# Mutating a nanobody against a PPOX class F420-dependent enzyme

The target is a PPOX class F420-dependent enzyme from Actinomycetes: MTTLGEAVALAQADRGLAVVSTLRADNTIQASLINAGILAHPATAETVLGFVTYGRVKLANLRQRPAVTLTFRDGWRWATVEGRAELAGPGDSPDWLGGPDQLRLLLREVFTACGGAHDNWAEYDQTMVDQGRVAVLVTPTRVYSNG

The starting binder is a 126-residue nanobody: QVQLQESGGGLVQAGGSLRLSCAASGGKLIDYNIAWFRQAPGKAREFAAGIRAITLFTDYEDSVKGRFTISRDNAKNTMYLQMNSLKPEDTAVYYCAAAETSRAPDVSRPEDWEYWGKGTQVTVSS

In silico complex, binder last:
Amino acid sequence: MTTLGEAVALAQADRGLAVVSTLRADNTIQASLINAGILAHPATAETVLGFVTYGRVKLANLRQRPAVTLTFRDGWRWATVEGRAELAGPGDSPDWLGGPDQLRLLLREVFTACGGAHDNWAEYDQTMVDQGRVAVLVTPTRVYSNG
Amino acid sequence: QVQLQESGGGLVQAGGSLRLSCAASGGKLIDYNIAWFRQAPGKAREFAAGIRAITLFTDYEDSVKGRFTISRDNAKNTMYLQMNSLKPEDTAVYYCAAAETSRAPDVSRPEDWEYWGKGTQVTVSS
Repeated sequence: MTTLGEAVALAQADRGLAVVSTLRADNTIQASLINAGILAHPATAETVLGFVTYGRVKLANLRQRPAVTLTFRDGWRWATVEGRAELAGPGDSPDWLGGPDQLRLLLREVFTACGGAHDNWAEYDQTMVDQGRVAVLVTPTRVYSNG
Repeated sequence: QVQLQESGGGLVQAGGSLRLSCAASGGKLIDYNIAWFRQAPGKAREFAAGIRAITLFTDYEDSVKGRFTISRDNAKNTMYLQMNSLKPEDTAVYYCAAAETSRAPDVSRPEDWEYWGKGTQVTVSS
């Protein structure tokens, strides 16, 4: 049985690089790359995946259809996490988010969970605002691999 | 590194009120999970009240609910504990604490908290 931690560990050298797959309105698949990491959900403390993106297509898909798949790999070894997405961003305010100012703390947390490090958080925060970045939290429903 | 300093402790009659303050420096309290813990003589340090950084949820130990209120003034970089209807069993050293967003997943566990004040004594006489 593959754990969430084992799945993410496959991409540790690449800061959690994964293929994210989302559903379009016509049920075709849109795929792209993101960096994902593990964090505790701010409201429930449950273990979730998080990534930060400004990709308009994947965000539009997830707003309407929260089913999401992330695939991590290292050569021929791979693991897939299926789950449901929850968005926190400029136009996406979950009930548990304290307010817009608290979004910057969530974005920092997701960045750190992906193995990111920053010596100037004010610069990081400004970049997130300028680019309209959204935090995506994924609650896992299935985890499987070729191991 | 955030540094924390409590003030406002003292002797108070049962049924009275007291407000504790905890001033922070070296970091902004709005960026941290914040809490008050207390330690009665001969007992373990116990969670009393807290505010979570990302959600702004407040948490209270059952024995203080309705009597204690945690708050924060971001402009003064100070957290407070308003204690009303005080009882002799509230007698303890009160500590303020702070933790980064990932470091205190269980707010009731003292070991999950990174930064601590030196404590202030509250004594409630009957």

Residues are numbered sequentially along each chain, without an antibody scheme. The target site comprises helical residues Q102, R104, L105, L106, R108 and E109, strand residue A40, and loop residues P42, A43, W96, L97 and G98. Initially, the binder meets it through D31 in CDR1 and I54, T55, L56 and F57 in CDR2.

All structures and binding effects are computed rather than measured. Each candidate mutates the running best, at first the starting binder, and is compared with it.

## D31F

The model says D31F weakens the interface. The CDR1 aspartate forms a salt bridge with target R104 and rests against target L105. Phenylalanine removes the charge, a likely cost beside arginine, and the candidate has no reliable pose.

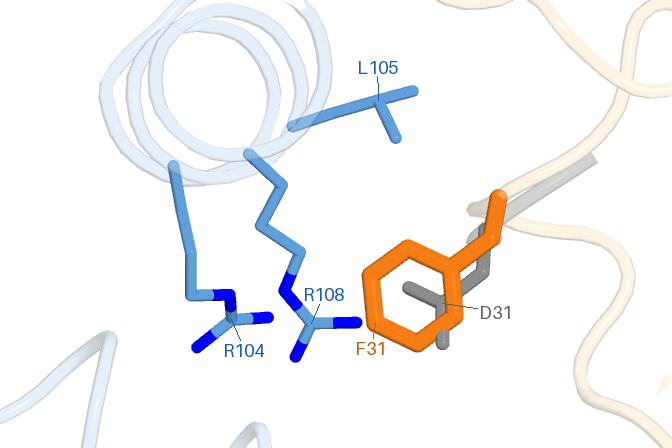
D31F beside target R104, L105 and R108, with the old side chain gray, the new one orange and target residues blue. The close-ups each come from a single predicted structure, whose polar contacts are dashed; the text follows the consensus of the predictions, so the two can differ.

## P105F

The P105F variant's predicted affinity decreases. This CDR3 proline makes no stable target contact, and with phenylalanine the model cannot place the binder confidently. The contacts offer no explanation, and the starting binder remains the running best.

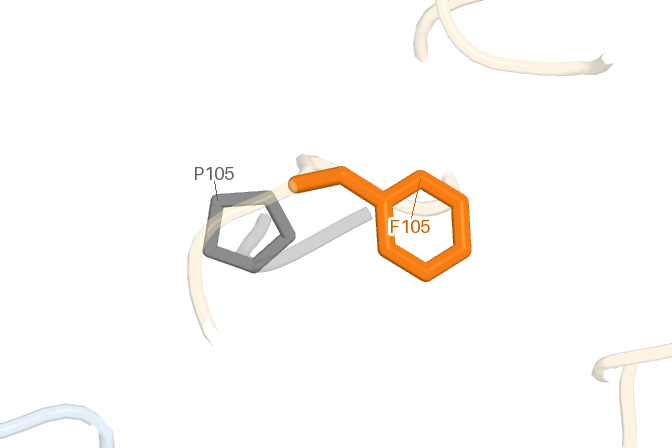
P105F, with no target residue near enough to draw.

## A53P and T55Y

Relative to the running best, A53P with T55Y weakens the modelled association. In CDR2, A53 grazes target Q102 and L105, while T55 sits against target P42, A43 and W96. No dependable pose emerges. Proline may strain the loop or tyrosine may crowd it, but their effects cannot be separated.

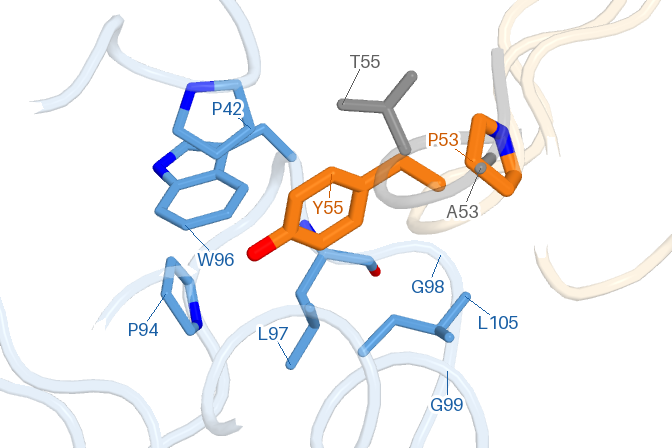
A53P and T55Y laid onto the earlier pose, near target P42, W96, G98 and L105.

## P105A

Incorporating P105A is expected to boost affinity, and it is carried forward. Unlike the proline, alanine lightly touches target A40 and A45, and binder F57 gains packing on target A43. With such modest contacts, the benefit may come partly from releasing proline's constraint on the CDR3 backbone.

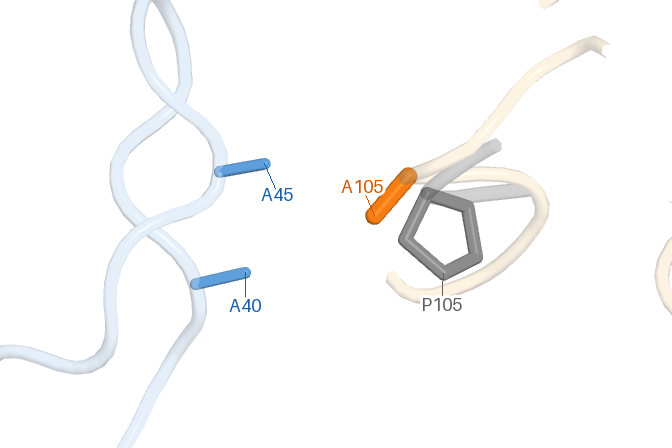
P105A beside target A40 and A45.

## I30F

Computed against the running best, I30F is roughly flat for binding. The CDR1 isoleucine skims target Q102, R104 and L105, whereas phenylalanine packs against target D101 and R104. Binder D31 also gains a salt bridge with target R108. These additions bring no clear advantage, so I30 stays.

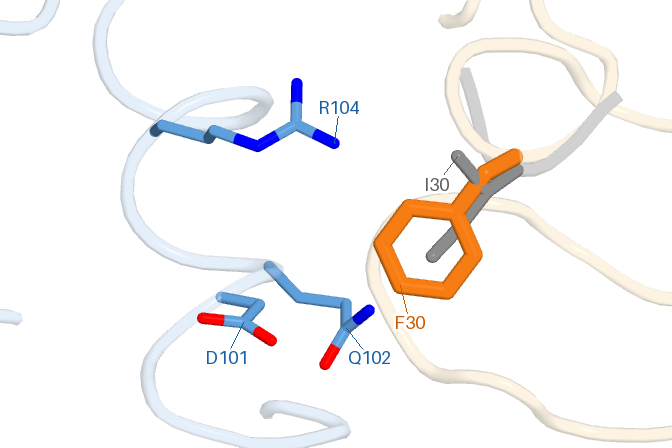
I30F beside target D101, Q102 and R104.

## T101V

The model says T101V strengthens the interface, and the candidate becomes the running best. The CDR3 threonine hydrogen-bonds to target E109, while the similarly sized valine packs against it. An exposed hydrogen bond competes with water, so nonpolar contact with the glutamate's carbon chain may be worth more.

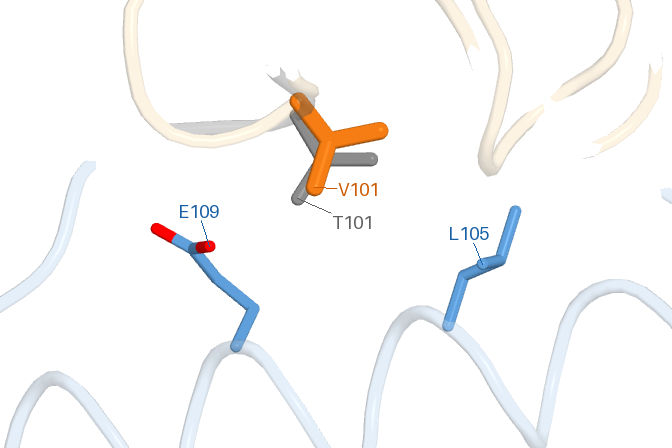
T101V beside target L105 and E109.

## D31Y

The D31Y variant's predicted affinity falls sharply. Tyrosine loses the salt bridge to target R104 and only brushes target L105 and R108. Both aromatic replacements therefore fare poorly, suggesting that a small, negatively charged side chain suits this arginine-bearing face of the helix.

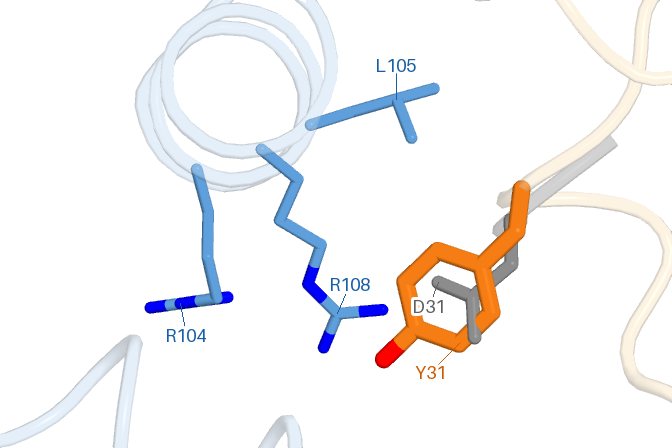
D31Y beside target R104, L105 and R108.

## T55V and L56V

Relative to the running best, T55V with L56V greatly weakens the modelled association. T55 lies against target P42, A43 and W96, and L56 against target G98 and Q102; the double mutant has no trustworthy pose. Valine removes the threonine's hydroxyl and shortens the leucine's reach, and either change could be responsible.

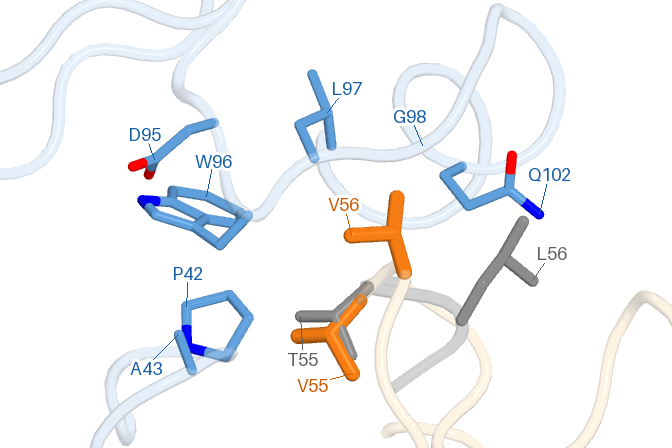
T55V and L56V near target P42, A43, W96, G98 and Q102.

## T55G and F57M

Incorporating T55G and F57M is expected to reduce affinity substantially. Glycine trades threonine's packing for a backbone hydrogen bond to target Q102, and methionine keeps phenylalanine's contact with target A43 but loses W96.

Binder I54 now reaches target W96, and binder S102 reaches target T112. However, I54 loses its backbone hydrogen bond to target G98, and L56 leaves target G98 and Q102. The pair appears to unseat CDR2, and the new contacts do not compensate.

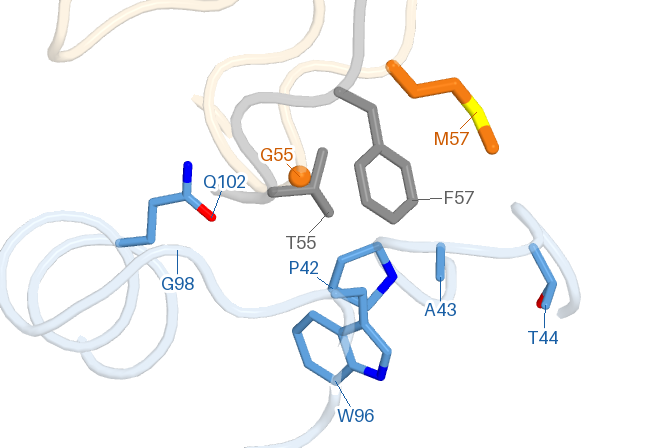
T55G and F57M near target P42, A43, W96, G98 and Q102.

## A105R and V107I

Computed against the running best, A105R with V107I is positive for binding, and both CDR3 mutations are retained. Where alanine only grazes target A45, arginine packs against target A40, perhaps using its long aliphatic stem. Position 107 has no persistent target contact before or after. Arginine makes the visible difference, but isoleucine could help by shaping the loop, so neither can take sole credit.

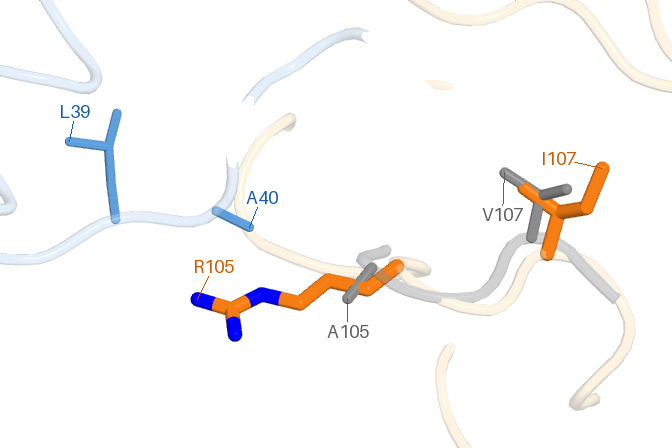
A105R and V107I, with target L39 and A40.

## L56T

The model says L56T weakens the interface. Threonine keeps leucine's contact with target Q102 but loses G98. The shorter, more polar side chain probably covers this surface less well, and L56 stays.

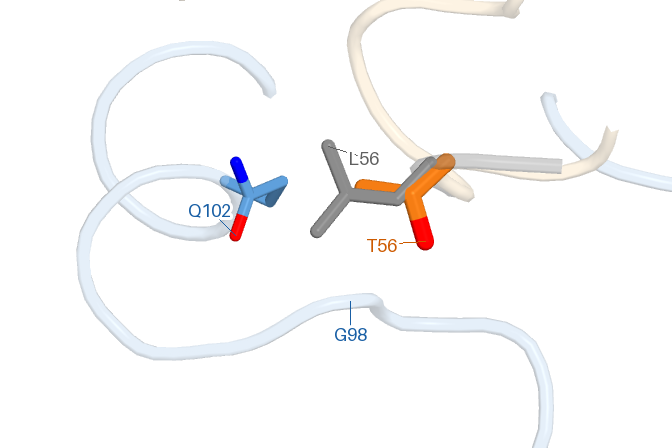
L56T beside target G98 and Q102.

## S102N

The S102N variant's predicted affinity is about the same. In CDR3, asparagine turns serine's marginal contact with target E109 into packing, and binder V101 gains contact with target L105. As with I30F, extra contact yields no clear benefit, and the running best is unchanged.

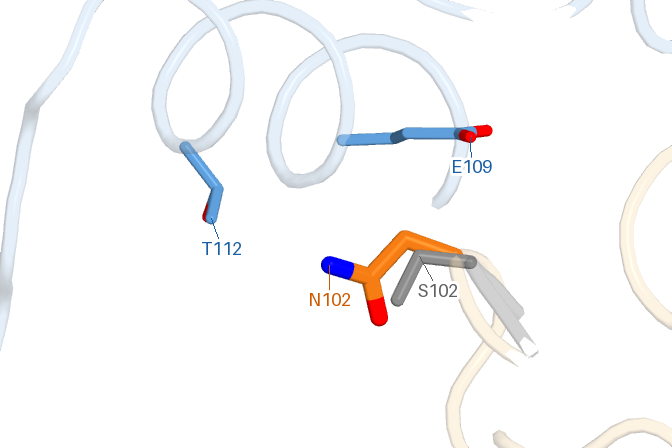
S102N beside target E109 and T112.

## R105Y

Relative to the running best, R105Y weakens the modelled association. Tyrosine preserves the packing on target A40, hydrogen-bonds to that residue's backbone and also reaches target A45. These contacts do not explain the decline. Given the earlier result with phenylalanine, a rigid aromatic ring may suit this position poorly.

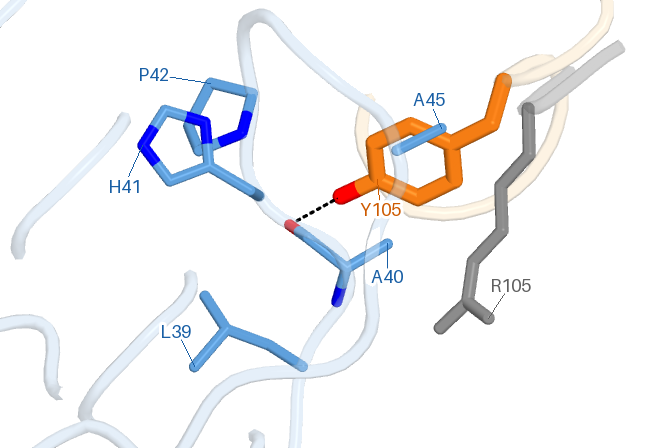
R105Y beside target L39, A40, H41, P42 and A45.

## V101T and W113Y

Incorporating V101T and W113Y is expected to reduce affinity. Threonine again hydrogen-bonds to target E109 in place of valine's packing, while CDR3 position 113 makes no consistent target contact with either ring. The result agrees with the earlier preference for valine, although W113Y may also contribute.

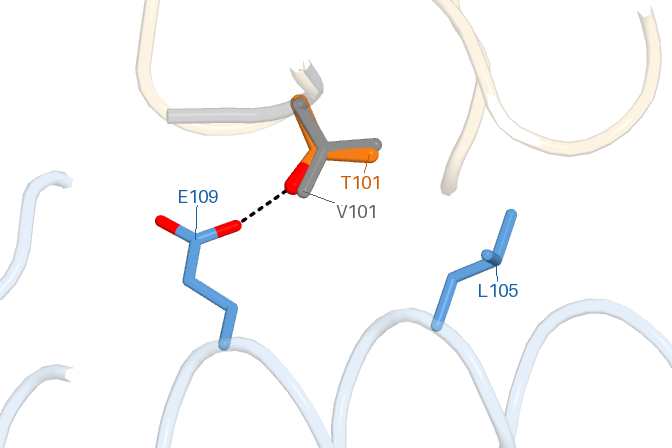
V101T beside target L105 and E109.

## A53V

Computed against the running best, A53V is negative for binding. Alanine lies just within reach of target Q102 and L105, whereas valine packs on L105. Closer contact does not help, possibly because the added bulk disturbs the seating of neighbouring CDR2 residues.

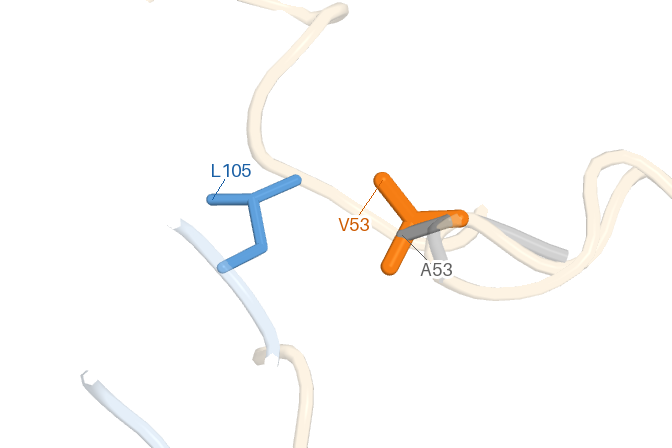
A53V beside target L105.

## I54P

The model says I54P weakens the interface. Isoleucine nestles against target P42, L105 and L106, and its backbone hydrogen-bonds to that of target G98. With proline the binder takes a different pose, forming a backbone hydrogen bond to target R133. Proline has less hydrophobic reach, restricts the loop and lacks an amide hydrogen, any of which could undermine the original fit.

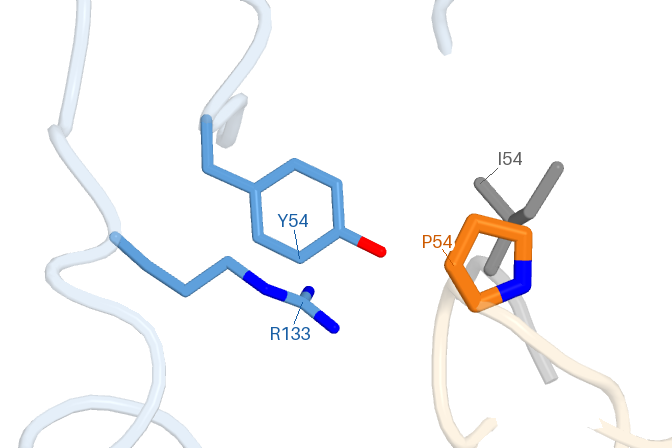
I54P with the old binder laid onto the new pose, near target Y54 and R133.

## L56I

The L56I variant's predicted affinity decreases. Isoleucine retains both of leucine's partners, target G98 and Q102, and binder I30 gains packing on target D101, so the contacts alone give no reason. Isoleucine, threonine and valine all branch at the beta carbon, a shape that may fit this position less well than leucine's.

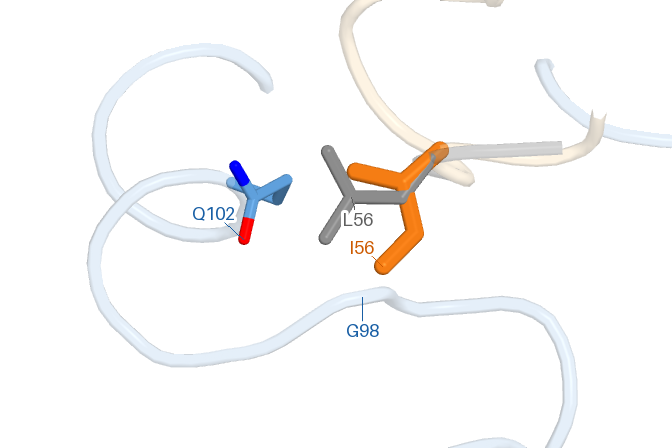
L56I beside target G98 and Q102.

## T55I

Relative to the running best, T55I greatly weakens the modelled association. Threonine here rests against target P42 and W96, and isoleucine leaves no credible pose. This single mutation shows that position 55 is sensitive by itself. Since larger, smaller and similarly sized replacements all appear in poorer candidates, threonine's combination of size and hydroxyl may matter.

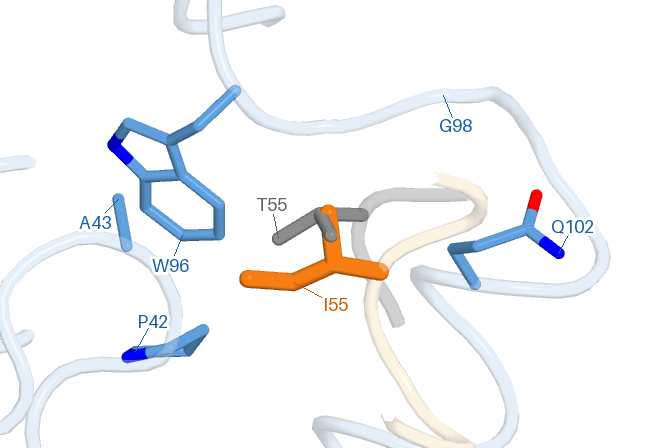
T55I near target P42, A43, W96, G98 and Q102.

## The resulting design

The best design overall is the candidate that introduces A105R and V107I: QVQLQESGGGLVQAGGSLRLSCAASGGKLIDYNIAWFRQAPGKAREFAAGIRAITLFTDYEDSVKGRFTISRDNAKNTMYLQMNSLKPEDTAVYYCAAAEVSRARDISRPEDWEYWGKGTQVTVSS

Its net changes from the start are T101V, P105R (by way of alanine) and V107I, all in CDR3. It is predicted to bind far better than the starting nanobody, although confidence in its modelled interface is only moderate.

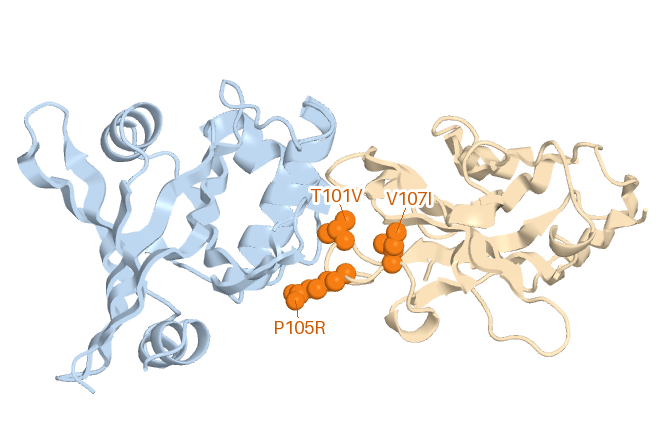
The final complex, with the target pale blue, the binder pale orange and side chains that differ from the start as orange spheres.

## What this target wants from a binder

The predictions favor preserving the CDR1 and CDR2 contacts. Binder position 31 calls for an acidic side chain opposite target R104. In CDR2, hydrophobic I54 covers target P42, L105 and L106 and hydrogen-bonds through its backbone to target G98. Compact, polar T55 meets target P42 and W96, L56 spans target G98 and Q102, and aromatic F57 rests on target W96, although F57 is never mutated alone. Position 53 does best as a small alanine.

In CDR3, the predictions favor a small nonpolar valine at 101 against target E109, and a long, flexible arginine at 105 against target A40, accompanied by isoleucine at 107. They disfavor aromatics at binder positions 31 and 105, proline at 54, beta-branched residues at 53 and 56, and replacement of T55. Added contacts, including hydrogen bonds, do not by themselves signal better predicted binding.